# Mutations in a minibinder against NTF2-related export protein

The target was NTF2-related export protein from Neoptera.

Target sequence: MIGKEQLKDKIRDACNTAEEFTKLYYESMDRSRHQLSRHYMDTALLVWNGTGSVGKDQIQKFLEALPTSQHTVNSLDAQPVMEEAVSGQFTLLIQAAGSVHFGSGETKPFQQTFLITAQVLAQGIKWKIVSDCYRLQEPIES

Starting binder sequence: MEEYEVTAVYFEDGEPHARLVYIDEEQAERLLEEARERPLYPLLRSRSLDMFFPVIKLDGRYYIIQVQRRR

Predicted complex (target, then binder):
Amino acid sequence: MIGKEQLKDKIRDACNTAEEFTKLYYESMDRSRHQLSRHYMDTALLVWNGTGSVGKDQIQKFLEALPTSQHTVNSLDAQPVMEEAVSGQFTLLIQAAGSVHFGSGETKPFQQTFLITAQVLAQGIKWKIVSDCYRLQEPIES
Amino acid sequence: MEEYEVTAVYFEDGEPHARLVYIDEEQAERLLEEARERPLYPLLRSRSLDMFFPVIKLDGRYYIIQVQRRR
């Protein structure tokens, strides 16, 4: 059982990790999209506005086909997932929200939810996306 | 008929597995009923910083799920 003080440390670390991860992610998405698949596990799932892509190669192909984008992140929330649910791996649920435009299009609100897990490699720890859900936000009422 | 998309992630032997399924209204209601009937890890539900994402346990396995209406 994780104690209260350990949980506070994990939440603080989760917020710092989420800030670093999303900064690199959106820089890649907006400015270096050919390198975007590096953030995804080989077996990752992307659901982009309801369209599913399975595996980093399909994900890369789908995302490269989108027009050039510019994301502005206005809010970022992160929480660790309980150890029992993730076989003891460090796993974070991240929600990013803000605005985006594609190509010469209008700026629209977006929300993106990442589930990322830590891979321990010879060079250090790498955070990889397990699941990625992206949605352009539309007004609910008229 | 299938109005909802569900992303489910589970870990097996230290490896994550992510699945996308489409479900109808009746299936979505049953899933939410199952989620209410099982304990969620309460430390992930802080209202002041609250970003809530259900972790449910079904048949001895934990699932991290997200349910969204299809467009």

All structures and effects on binding were computed with a model rather than measured.

## Phe11Trp

Phe11Trp came out ahead of the starting design in the prediction and became the running best. On the binder's first strand, Phe11 had rested against target Val86 and Gln89. The larger indole also reached Ser87 and hydrogen-bonded to Gln89, which probably helped, although binder Arg71 lost its hydrogen bond to the target's Leu136 backbone.

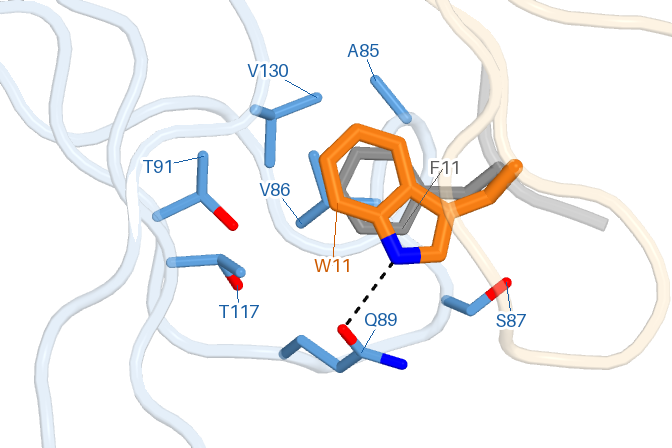
Phe11Trp beside target Val86, Ser87 and Gln89, with the old side chain gray, the new one orange and target residues blue. Throughout, dashed lines are the polar contacts of just the one model drawn; some don't hold up in repeat predictions, and the text doesn't count them.

## Gly14Leu and Arg70Glu

This variant fell far behind in the prediction and was dropped. The backbone of binder loop residue Gly14 had hydrogen-bonded to target Gln89, while Arg70 only grazed target Arg135. Leucine may have strained a turn suited to glycine, but the variant could not be placed reliably on the target, and neither mutation was tested alone.

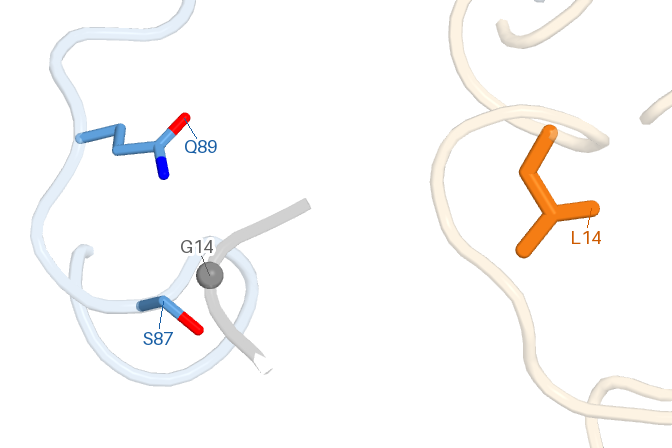
Gly14Leu near target Ser87 and Gln89, with the variant laid onto the earlier design's pose.

## Tyr41Ile and Tyr62Val

The pair came out about level with the running best and was not kept. In a binder loop, Ile41 traded tyrosine's contact with target Met82 for Gln79 and Leu93. On the fourth strand, Val62 retained target Ala85 but lost Glu84. Binder Phe53 and Gln66 gained contacts with target Gln95 and Thr113, respectively, so gains may have offset losses.

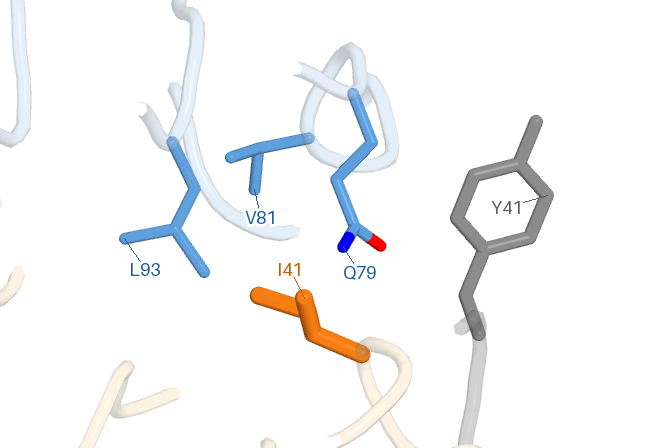
Tyr41Ile near target Gln79, Val81 and Leu93, with the old binder laid onto the new pose.

## Pro16Glu

Pro16Glu finished far behind in the prediction and was discarded. On the binder's second strand, proline had lain against target Met41 and Val130. Glutamate kept only Val130, and binder Trp11 and Gly14 lost their hydrogen bonds to target Gln89. A flexible, charged residue probably suited this nonpolar patch poorly and unsettled the neighboring loop.

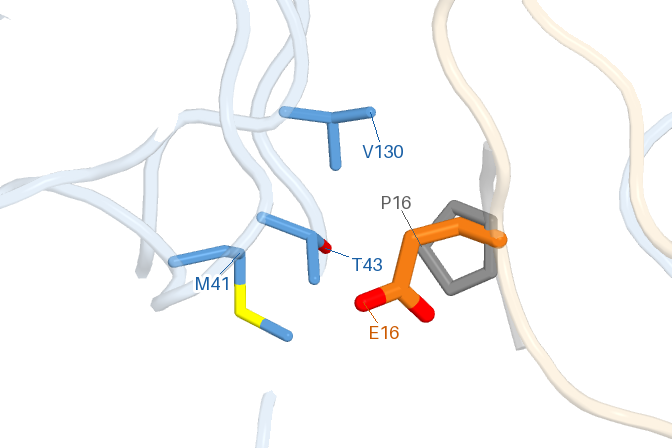
Pro16Glu beside target Met41, Thr43 and Val130.

## Tyr41Asn and Met51Asn

The prediction put this variant ahead, and both mutations entered the running best. Binder Asn41 only brushed target Pro80, Val81 and Met82, where tyrosine had packed against Met82. On the third strand, Met51 had scarcely reached target Gln95, whereas Asn51 hydrogen-bonded to Gln111. That bond was a plausible benefit, but this comparison could not divide the credit.

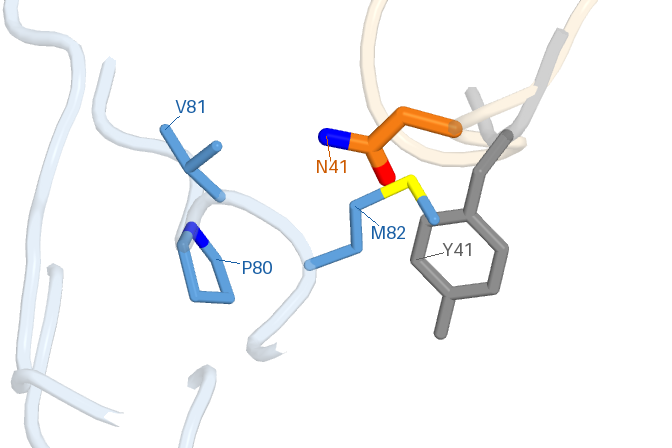
Tyr41Asn beside target Pro80, Val81 and Met82.

## Asn51Asp

Asn51Asp left the prediction essentially unchanged, so asparagine stayed. Both binder side chains hydrogen-bonded to target Gln111. They are similar in size and can each accept a bond from glutamine's amide, which may explain why the added charge mattered little.

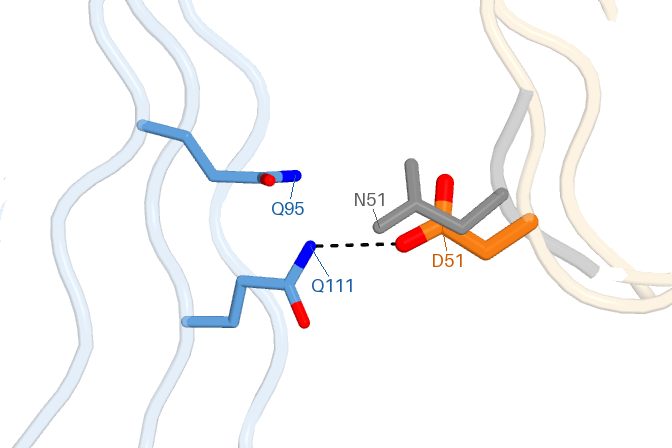
Asn51Asp near target Gln95 and Gln111.

## Phe53Leu and Gln68Ala

These mutations came out behind and were set aside. On the binder's third strand, Phe53 had spanned target Leu93 and Thr113, but leucine reached only Leu93. On the fourth, Ala68 gave up glutamine's packing against target Arg135. Binder Thr7 also lost target Leu45, while Tyr22 gained a hydrogen bond to the target's Gly50 backbone. Either shortened side chain could have caused the setback.

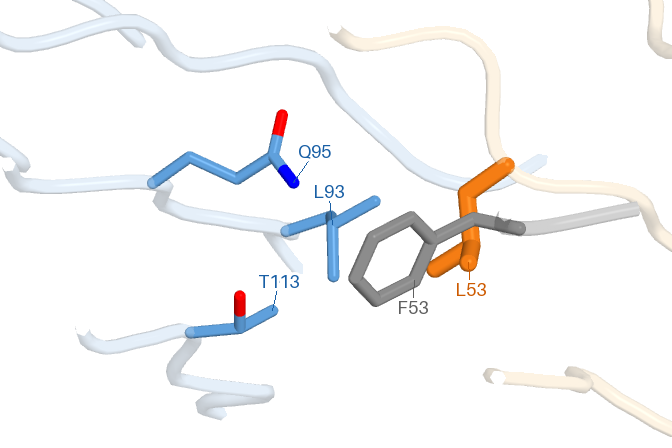
Phe53Leu near target Leu93, Gln95 and Thr113.

## Tyr22Phe

With Tyr22Phe the prediction held level, and tyrosine was retained. This residue on the binder's second strand had only skimmed target Gly50, and phenylalanine made no consistent contact. The hydroxyl apparently contributed little.

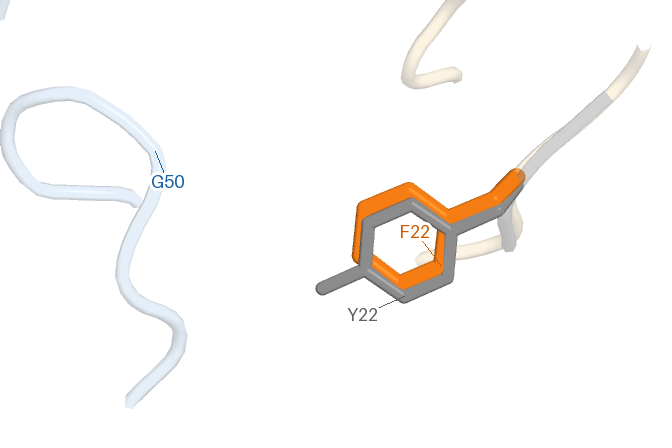
Tyr22Phe near target Gly50.

## Trp11Phe and Asn41Tyr

Reverting both positions put the variant far behind, and the running best stood. Binder Phe11 kept its packing on target Val86 and Gln89 but lost Ser87 and the hydrogen bond to Gln89. Binder Tyr41 leaned on target Met82 again, replacing asparagine's light contacts. The penalty could not be assigned to either mutation alone.

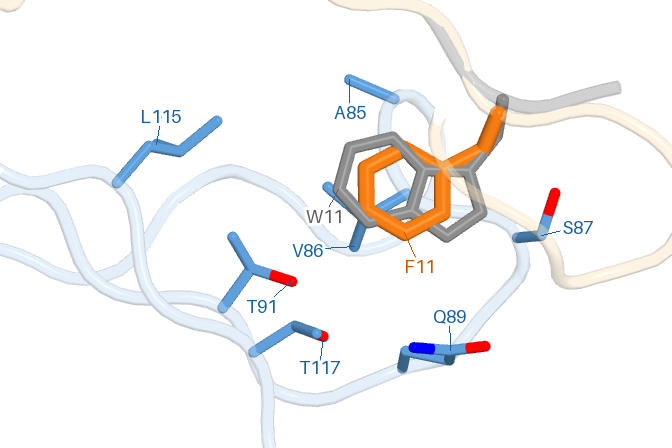
Trp11Phe beside target Val86, Ser87 and Gln89.

## Trp11Asn

Trp11Asn trailed far behind in the prediction and was rejected. Binder Asn11 hydrogen-bonded to target Gln89 and the Val86 backbone and still touched Val86, but it lost the packing against Ser87 and Gln89. Hydrogen bonds apparently could not substitute for a broad aromatic surface here.

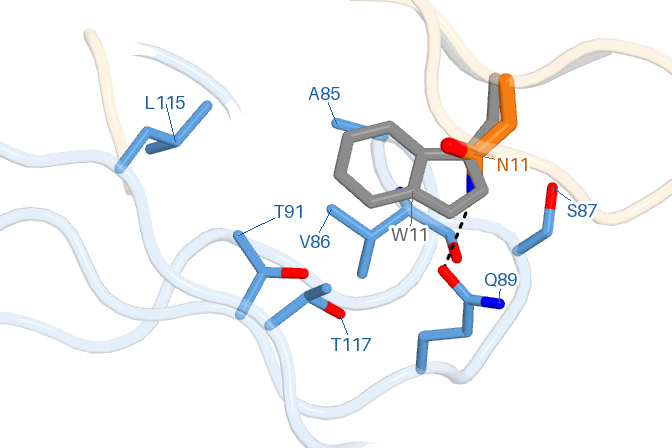
Trp11Asn beside target Val86, Ser87 and Gln89.

## Asn41Ile

On its own, Asn41Ile came out behind, so asparagine remained. Isoleucine packed against target Met82, where asparagine had made only glancing contacts, and binder Trp11 gained target Leu115. These contacts did not explain the decline, though a small polar residue may fit better beside the target's backbone.

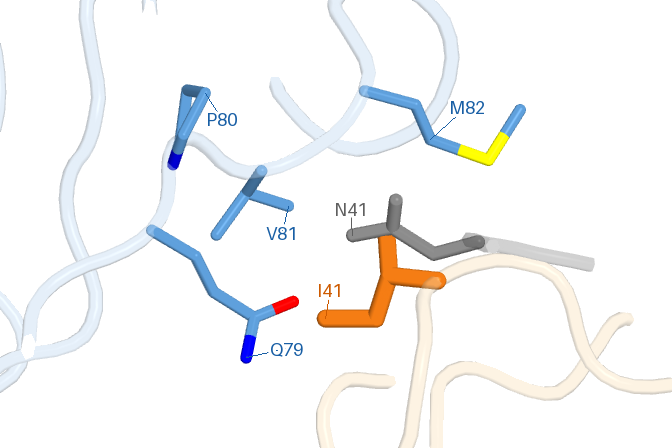
Asn41Ile near target Pro80, Val81 and Met82.

## Tyr62Phe

Tyr62Phe drew level with the running best and was not adopted. Either ring on the binder's fourth strand lay against target Met82, Glu84 and Ala85, suggesting that the hydroxyl was dispensable.

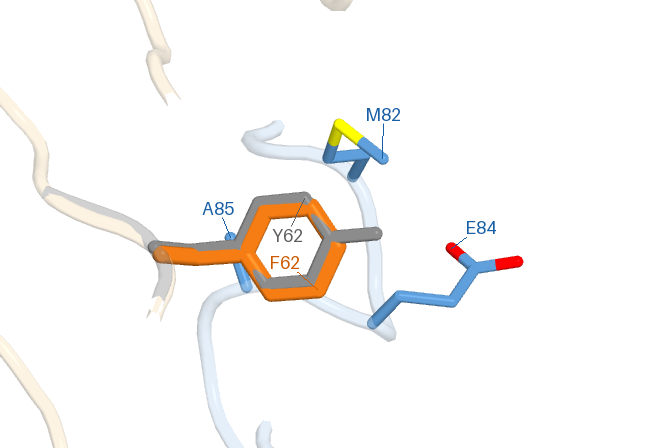
Tyr62Phe beside target Met82, Glu84 and Ala85.

## Thr7Ile and Pro54Ala

This pair moved ahead in the prediction and was carried forward. On the binder's first strand, Ile7 kept threonine's contacts with target Leu45 and Cys133 and added Val47. Isoleucine is branched like threonine but wholly nonpolar, a likely match for this hydrophobic patch. Neither proline nor alanine at binder position 54 touched the target consistently, although removing proline from the third strand may have helped indirectly.

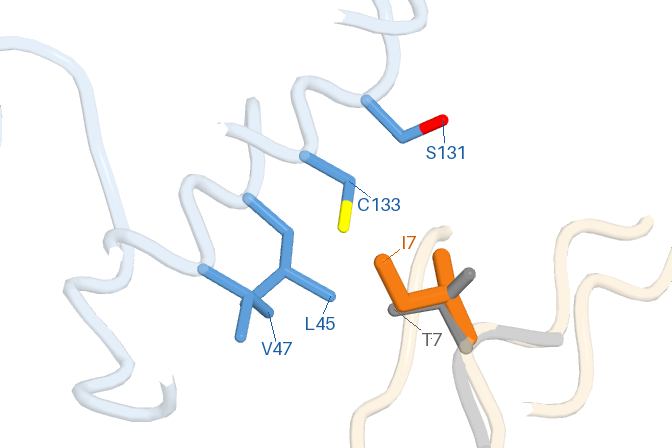
Thr7Ile beside target Leu45, Val47 and Cys133.

## Trp11Phe

Made alone in the current running best, Trp11Phe came out about even, and tryptophan was kept. Binder Phe11 still packed against target Val86 and Gln89 but lost Ser87, Thr117 and the Gln89 hydrogen bond. The contacts did not explain why this cost so little; tryptophan's earlier advantage seemed to depend on the rest of the binder.

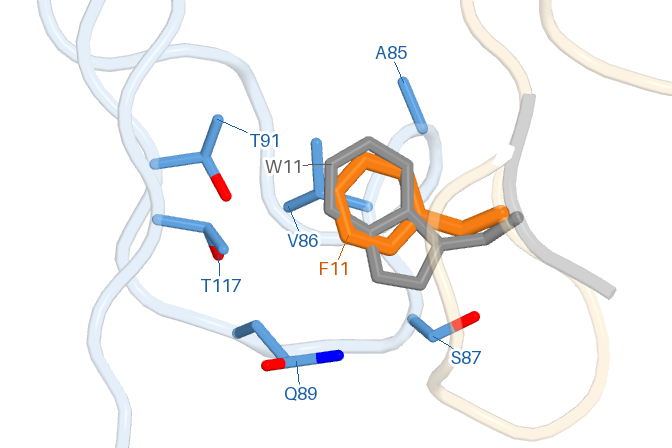
Trp11Phe near target Val86, Ser87, Gln89 and Thr117.

## Leu43Gly

Leu43Gly came out ahead and became the running best. In the binder's loop, leucine had pressed against target Pro80, whereas glycine only grazed Gln79. Nearby, binder Asn41 now packed on target Val81 and hydrogen-bonded to the Met82 backbone. Less bulk or greater flexibility probably let the loop settle closer.

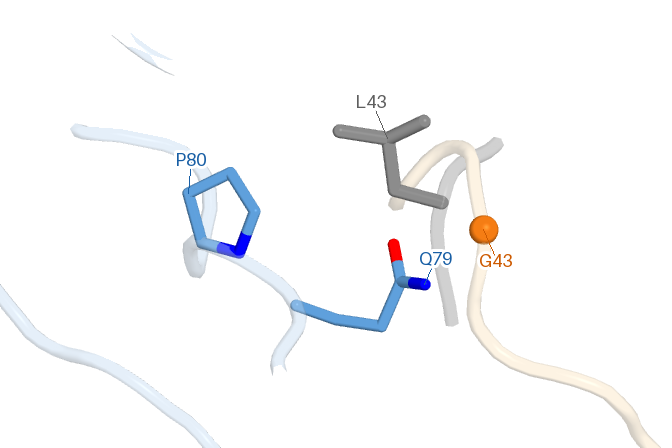
Leu43Gly near target Gln79 and Pro80.

## Leu40Ile

The prediction placed Leu40Ile behind, and leucine stayed. The binder loop's faint contact with target Met82 disappeared, binder Leu44 lost target Gln79, and binder Val55 lost Met82. Branching next to the backbone may have shifted the loop, at a cost that a new salt bridge from binder Arg45 to target Asp77 did not repay.

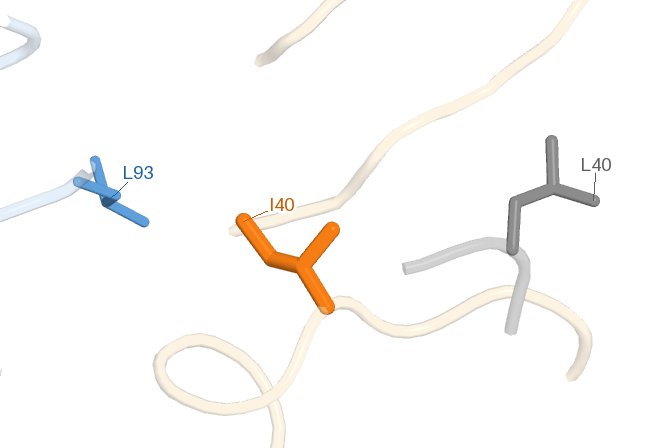
Leu40Ile and target Leu93, with the old binder laid onto the new pose.

## Gly43Tyr and Gln68Asp

This variant ended behind in the prediction and was not kept. Binder Tyr43 packed against target Gln79, which glycine had only skimmed. Binder Asp68 lost glutamine's packing on target Arg135 and, despite its opposite charge, merely brushed that residue and Cys133. Renewed bulk in the loop, the shorter residue at 68, or both could have been responsible.

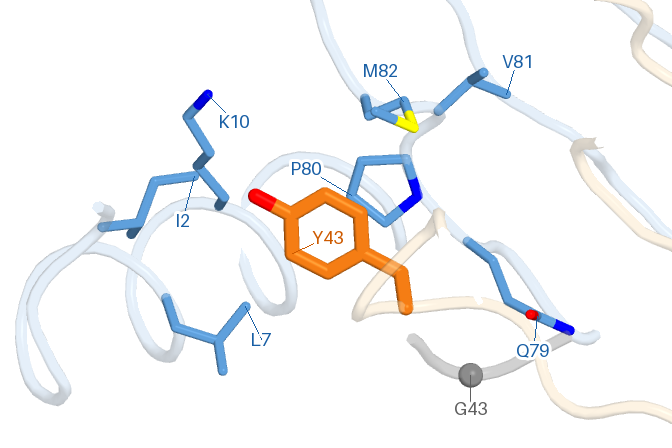
Gly43Tyr near target Gln79, Pro80, Val81 and Met82.

## What the predictions favor

The best design carried Thr7Ile, Phe11Trp, Tyr41Asn, Leu43Gly, Met51Asn and Pro54Ala. It came out far ahead of the start in the prediction, with a confidently modelled interface.

Final binder sequence: MEEYEVIAVYWEDGEPHARLVYIDEEQAERLLEEARERPLNPGLRSRSLDNFFAVIKLDGRYYIIQVQRRR

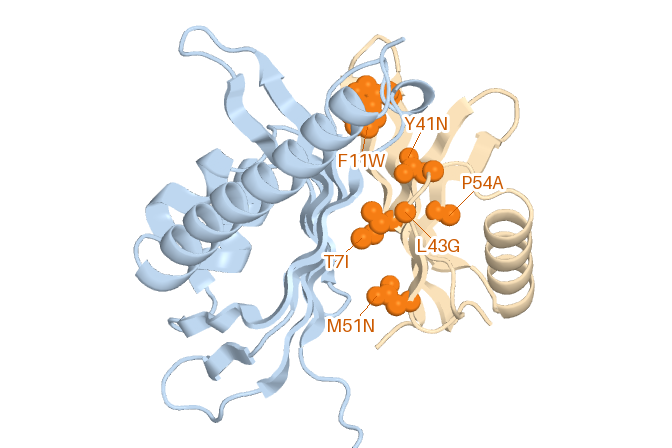
The whole final complex, with the target pale blue, the binder pale orange and side chains that differ from the start shown as orange spheres.

The predictions favor nonpolar binder residues across the target's sheet: Ile7, Ala18 and Leu20 around Leu45, Val9 and Ile64 on Leu115, and Pro16 against Met41 and Val130. Binder position 11 needs an aromatic ring beside target Val86 and Gln89, with tryptophan matching or beating phenylalanine. Either tyrosine or phenylalanine serves at 62, against target Met82, Glu84 and Ala85.

Along target Pro80 to Met82, the predictions favor a compact binder loop, with Asn41 bonding to the backbone, glycine at 43 and leucine at 40. Asparagine and aspartate serve equally at 51, although the bond to target Gln111 was not evident in the final model. Target Arg135 engages the binder through a salt bridge with Glu5, packing with Gln68 and a backbone hydrogen bond with Arg69.

The clearest binder mutations to avoid are glutamate at 16, asparagine at 11 and isoleucine at 40 or 41. Replacing Gly14, Phe53 or Gln68 also appears risky, though each was changed only alongside another residue.